An arginine, long and positively charged, stands out among the largely nonpolar side chains of a binding site on a bacterial DegV family protein. The designs compared here are variants of a 75-residue helical minibinder against that site.

Target sequence: MMNTKRRFALCIDNTDYEVSLIPRKVYEIVPDEEAAKDDFLRIIDESGEDYLYHISRFVLVEFPIEVERVLVAA

Starting binder: NEEELEELLESFIRFYNLVKANPTVETAIEAFASLFGDELAEDLEEIKADIGDEEEFVKIVLSMAKQLIEEVESQ

Modelled complex:
């Protein structure tokens, strides 16, 4: 089915998190079903660690697997 | 593999330069479709619909391309 695509978070609003998020930058989403129920995404931000951010701060984007390899930490 | 990454890098550089030279929604969509195929260009149109502002969309596209170029080059 969809084994070649993975969704990422394009930041469109970094209000109150100007150190942790850069506008127009794409971030990796760590799957978190419980957070998703409350409209939050688990994002690996500029610190290199994962934190919860409300989904309204992002546009979800999909990349082919070749691009995914570049964006996902090895 | 490294050959795929090099081809991807060349494509993103070409895309970035094309859009930077003529920064319009039409150029971004057409250049993306030409370099990466119509299916991926449809994904880009979905991003455009979510953003709504054409000038902001073009800035986002250029920012994403630049980010990917820098990430590949740091590999």

All structures and binding effects are computational predictions, with no experimental measurements behind them. Each round makes its swaps in the working design, the best binder so far.

## Round 1: I51W

The binder's Ile51, in helix 3, grazes target Ile12 and Val59. What does I51W do?

Predicted binding is weaker. Trp51 rests against target Ile12, but binder Ile47 loses target Val61, so the bulky ring may displace its own helix.

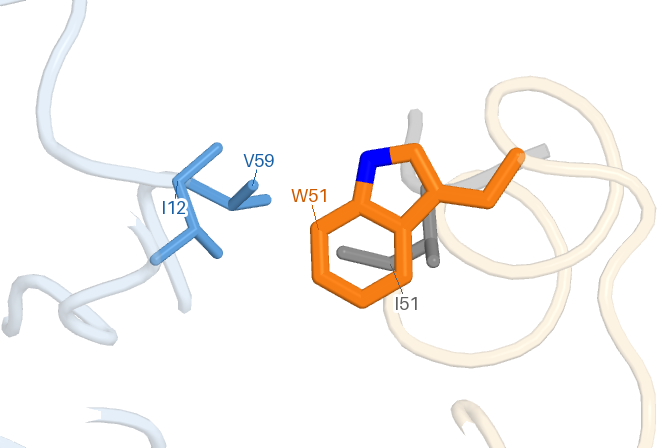
I51W beside target Ile12 and Val59, with the old side chain gray, the new one orange and target residues blue. In every panel, a dashed line is a polar contact in that particular model; the text follows the consensus of the predictions, so the two can differ.

## Round 2: K59T/Q67M

In helix 4, binder Lys59 lies against the like-charged target Arg24. Binder Gln67 touches target Lys25 and Val26, hydrogen-bonding to the latter's backbone. How does K59T/Q67M fare?

It is a far poorer predicted binder, with no reliable placement on the target. Methionine cannot reproduce glutamine's hydrogen bond, which may outweigh any relief of repulsion.

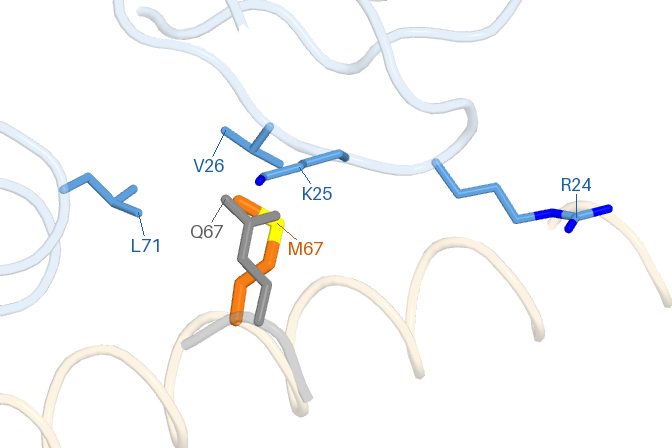
Q67M overlaid on the earlier pose, with target Arg24, Lys25, Val26 and Leu71.

## Round 3: E56K/S63Y

Binder Glu56 forms a salt bridge with target Arg24, and binder Ser63 hydrogen-bonds to that arginine's backbone. What follows from E56K/S63Y?

The variant is predicted to bind much more weakly, and its position is uncertain. Charge reversal, crowding by tyrosine or both could be responsible.

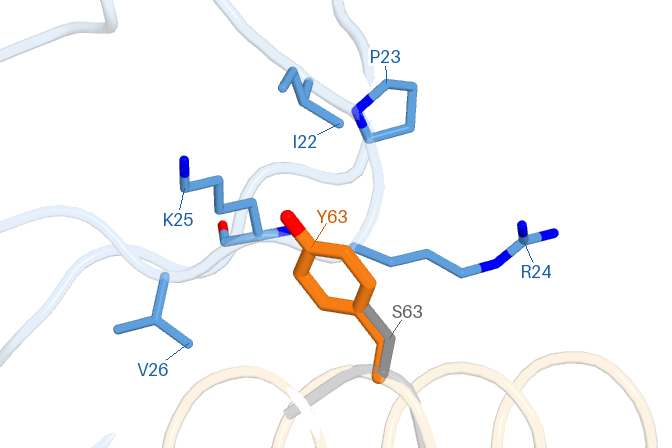
S63Y overlaid on the earlier pose, with target Ile22 through Val26.

## Round 4: K59Y/Q67Y

Can K59Y/Q67Y put rings where binder Lys59 meets target Arg24 and binder Gln67 meets target Lys25 and Val26?

Predicted binding is far weaker, with no dependable contacts to inspect. Loss of the glutamine's hydrogen bond is again plausible, although the swaps cannot be separated.

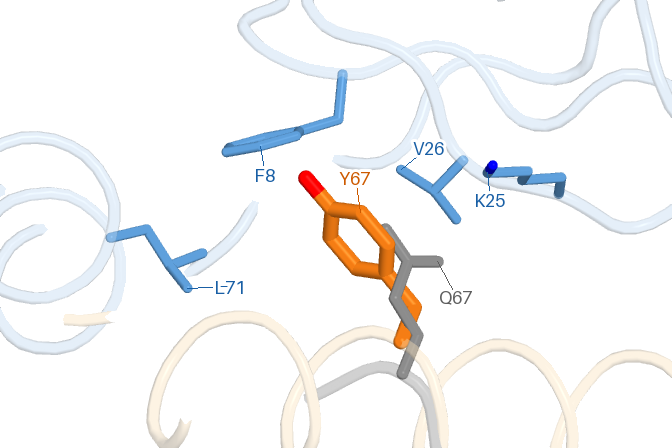
Q67Y with target Phe8, Lys25, Val26 and Leu71.

## Round 5: I51Y/M64L

Binder Ile51 skims target Ile12 and Val59, while binder Met64 sits on target Leu10 and Val26. What comes of I51Y/M64L?

This is a much poorer predicted binder, lacking a clear binding mode. A ring at 51 may again be too bulky, and branched leucine may fit less readily than flexible methionine.

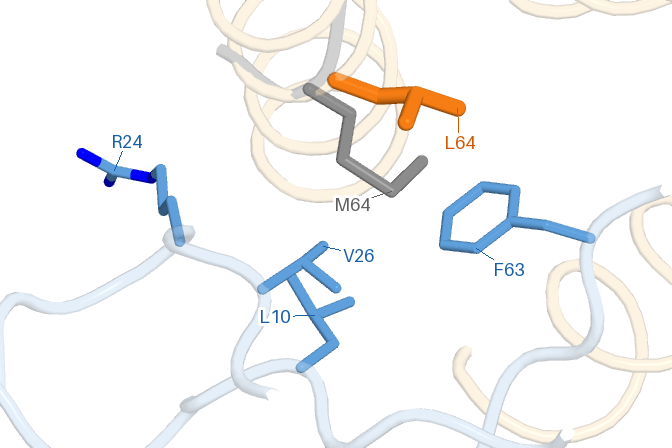
M64L overlaid on the earlier pose, with target Leu10, Arg24, Val26 and Phe63.

## Round 6: E39D/E56D

Binder Glu39 and Glu56 form salt bridges with target Lys5 and Arg24, respectively. Does shortening both through E39D/E56D matter?

Predicted binding is much weaker, and no convincing complex emerges. The charges are unchanged, suggesting that reach matters, though aspartate also tends to destabilize helices.

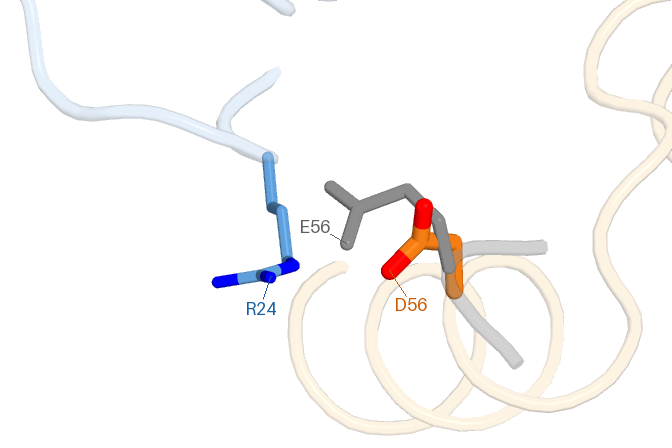
E56D with target Arg24.

## Round 7: D43G/I51V

Binder Asp43 sits near the like-charged target Glu62, and binder Ile51 brushes target Ile12 and Val59. What does trimming them with D43G/I51V do?

Predicted binding is about the same, so the working design stays. Neither new residue keeps a steady target contact. Perhaps the originals contribute little here, or reduced repulsion offsets glycine's cost to the helix.

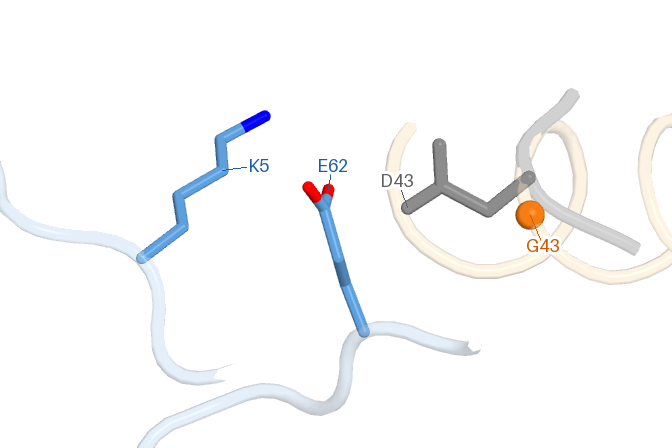
D43G with target Lys5 and Glu62.

## Round 8: E4K/F12D

In helix 1, binder Glu4 just reaches target Arg69, and binder Phe12 leans on target Val67. How does E4K/F12D compare?

It is predicted to bind more weakly, in a different orientation. Lys4 meets target Asp13, while Asp12 has no lasting partner. Replacing a nonpolar contact with a charge probably helps unsettle the original arrangement.

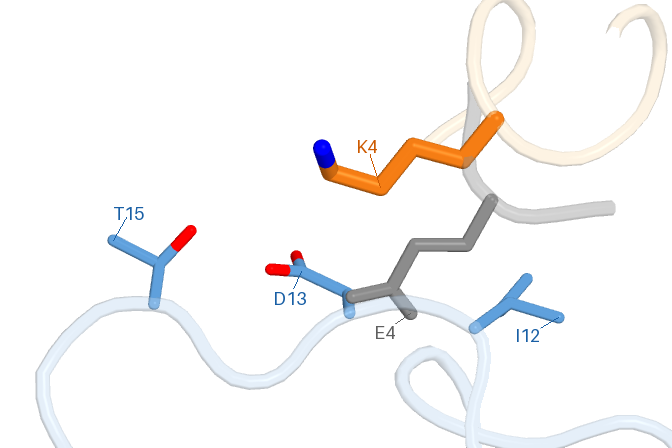
E4K with target Ile12, Asp13 and Thr15, the old binder overlaid on the new pose.

## Round 9: E56Y/Q75V

Binder Glu56 pairs with target Arg24, and the binder's terminal Gln75 grazes target Val70. What is the effect of E56Y/Q75V?

A far poorer predicted binder results, with no trustworthy placement. Losing the salt bridge seems a likelier cause than altering the marginal contact.

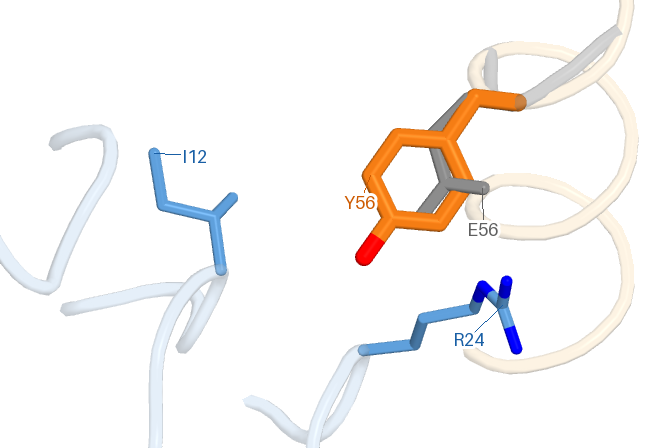
E56Y overlaid on the earlier pose, with target Ile12 and Arg24.

## Round 10: K59E/Q67I

Binder Lys59 adjoins target Arg24, and binder Gln67 bonds to the backbone of target Val26. What happens with K59E/Q67I?

Predicted binding is far weaker, and the geometry is unresolved. Glutamate should complement the arginine, so suspicion falls on isoleucine, whose side chain cannot hydrogen-bond.

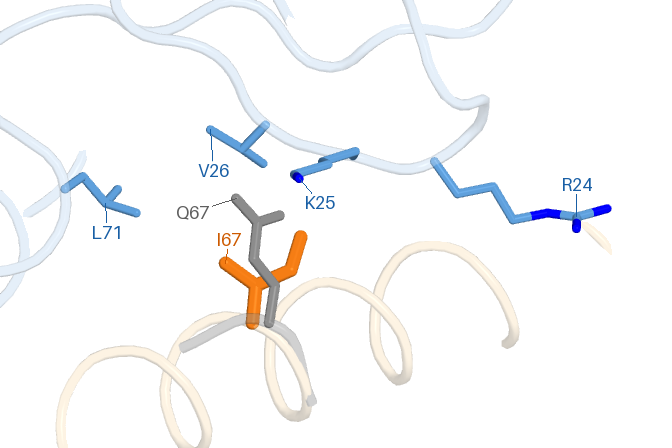
Q67I overlaid on the earlier pose, with target Arg24, Lys25, Val26 and Leu71.

## Round 11: M64Q/E71K

Binder Met64 covers target Leu10 and Val26, and binder Glu71 touches target Val70. Where does M64Q/E71K lead?

The variant is predicted to bind far more weakly and has no well-defined placement. A polar amide may suit this nonpolar patch poorly, though the charge reversal could contribute.

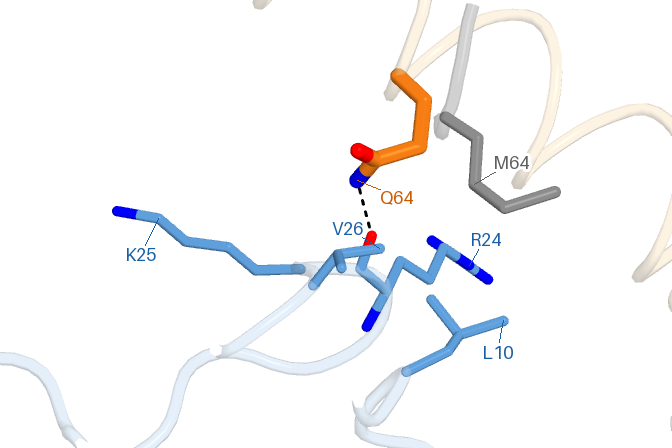
M64Q with target Leu10, Arg24, Lys25 and Val26.

## Round 12: L18E/F32Y

Neither binder Leu18, in helix 1, nor binder Phe32, in helix 2, steadily touches the target. Does L18E/F32Y make a difference?

Predicted binding is much stronger, and this becomes the working design. Glu18 has no steady target contact, and Tyr32 only brushes target Glu62 and Phe63. Elsewhere, binder Phe36 gains target Phe63 and Val67, binder Met64 trades target Leu10 and Val26 for Phe63, and binder Leu8 loses target Val67. The benefit may come from repacking around target Phe63, but the contacts do not reveal which swap drives it.

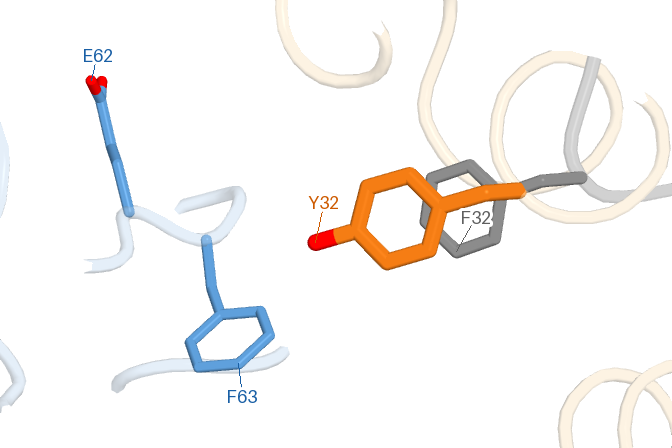
F32Y with target Glu62 and Phe63.

## Round 13: L40F

Binder Leu40, in helix 3, now lies against the target loop at Glu62, Phe63 and Pro64. How does L40F fare?

It gives a better predicted binder and is kept. Phe40 touches the same three residues. Binder Asp43 gains contact with target Val61 and a hydrogen bond to the backbone of target Glu62, whose charge it now avoids, and binder Glu46 reaches target Val59. The broad ring probably fits the loop's phenylalanine and proline better, seating helix 3 more closely.

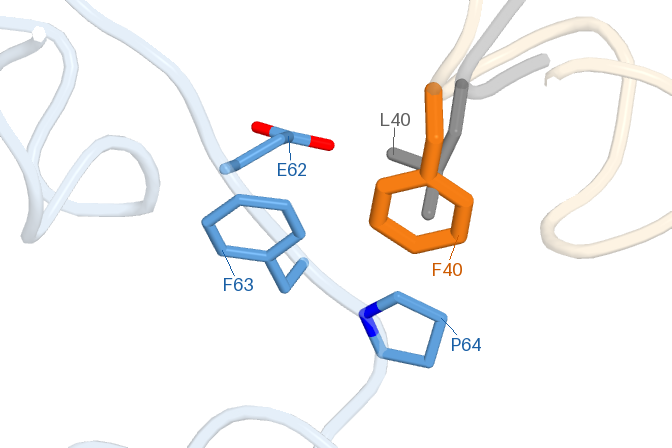
L40F with target Glu62, Phe63 and Pro64.

## Round 14: L8G/F12M

Binder Leu8 rests on target Glu66, and binder Phe12 on target Val67. What does L8G/F12M bring?

Predicted binding is far weaker. Gly8 loses contact, and Met12 scarcely reaches target Val67. Among other shifts, binder Phe36 leaves target Phe63, and binder Asp43 loses a salt bridge to target Arg6. The large helix 1 side chains may brace the surrounding interface.

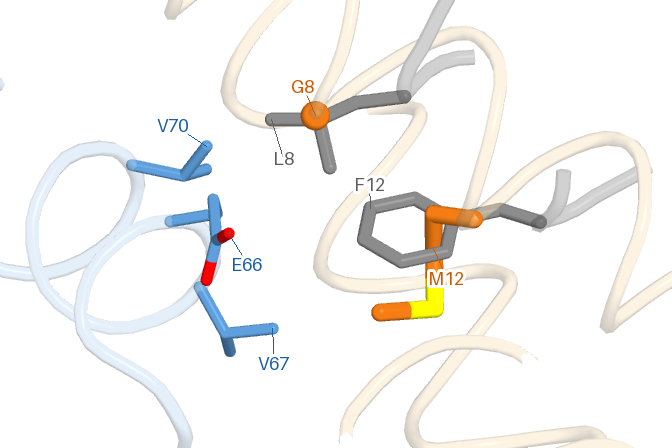
L8G/F12M with target Glu66, Val67 and Val70.

## Round 15: D50V/E71A

Binder Asp50 touches target Val59, and binder Glu71 touches target Val70. What results from D50V/E71A?

The variant is predicted to bind more tightly, and both swaps join the working design. Each position keeps its partner, although binder Asp43 again nears the charge of target Glu62. Nonpolar side chains likely suit the two valines better than acids do, but either swap could supply the gain.

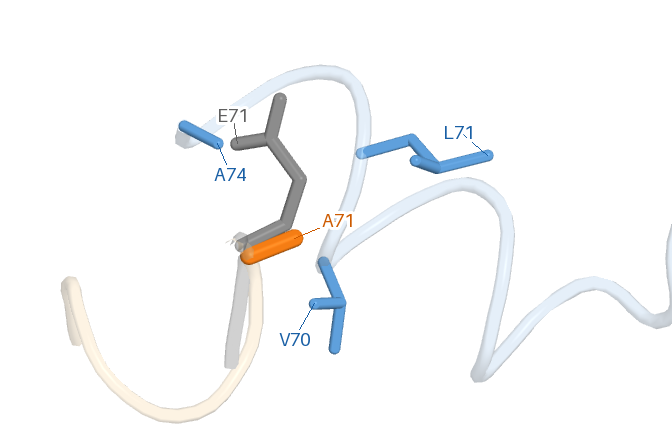
E71A with target Val70, Leu71 and Ala74.

## Round 16: I60Q/M64S

Binder Ile60 contacts target Leu10 and Arg24, while binder Met64 now spans target Leu10, Val26 and Phe63. How does I60Q/M64S perform?

It is a much poorer predicted binder and sits differently. Gln60 meets target Pro64, and Ser64 hydrogen-bonds to the backbone of target Glu62. The polar pair apparently cannot replace the hydrophobic anchor on the target's strands.

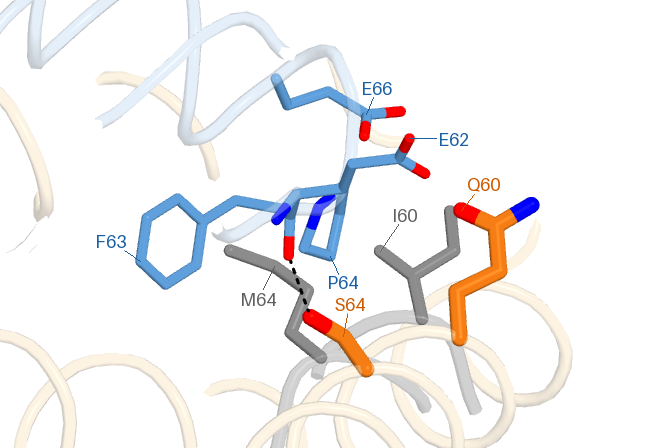
I60Q/M64S with target Glu62, Phe63, Pro64 and Glu66, the old binder overlaid on the new pose.

## Round 17: S74Y

Binder Ser74, at the end of helix 4, lightly touches target Ala74. What does S74Y change?

Predicted binding is essentially unchanged, and the swap is not kept. Tyr74 makes fuller contact with the alanine, perhaps too near the edge to matter.

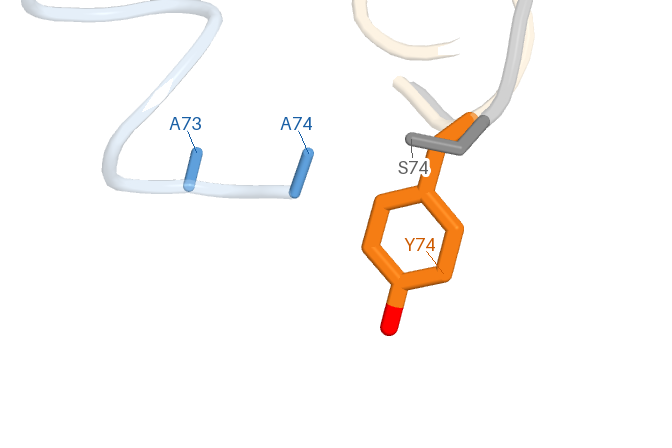
S74Y with target Ala73 and Ala74.

## What the target asks of a binder

The best design overall comes from round 15. It carries L18E/F32Y/L40F/D50V/E71A and is predicted to bind far more tightly than the start, with a confidently modelled interface.

Final binder: NEEELEELLESFIRFYNEVKANPTVETAIEAYASLFGDEFAEDLEEIKAVIGDEEEFVKIVLSMAKQLIEAVESQ

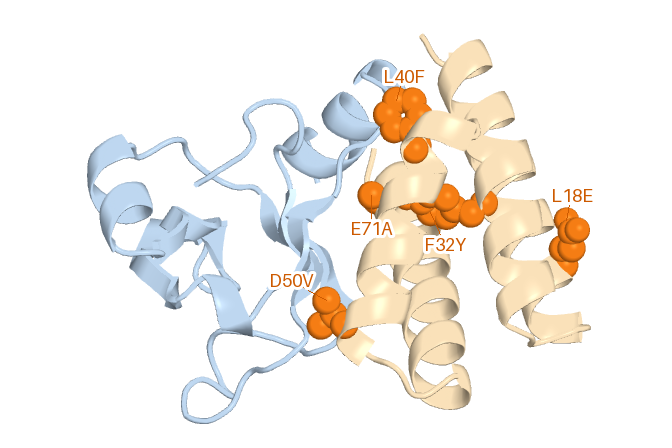
The final complex, with the target pale blue, the binder pale orange and side chains that differ from the start as orange spheres.

The predictions favor a hydrophobic center with precisely placed polar contacts beside it. On the binder, that means aromatic Phe36 and Phe40 against target Phe63 and Pro64, with Tyr32 nearby (tested only together with Glu18). Nonpolar Ile60 and Met64 cover the target's Leu10 and Val26 patch, large Leu8 and Phe12 meet the target helix, and small nonpolar residues at binder positions 50 and 71 face target Val59 and Val70.

Along the target strand from Arg24 to Val26, the favored designs keep binder Glu56 for its salt bridge and binder Ser63 and Gln67 for hydrogen bonds to the backbone. Most of this evidence comes from paired swaps, so individual roles remain inferences. The predictions argue against disturbing that polar set, making binder positions 60 and 64 polar, stripping bulk from 8 and 12, or placing a large ring at 51.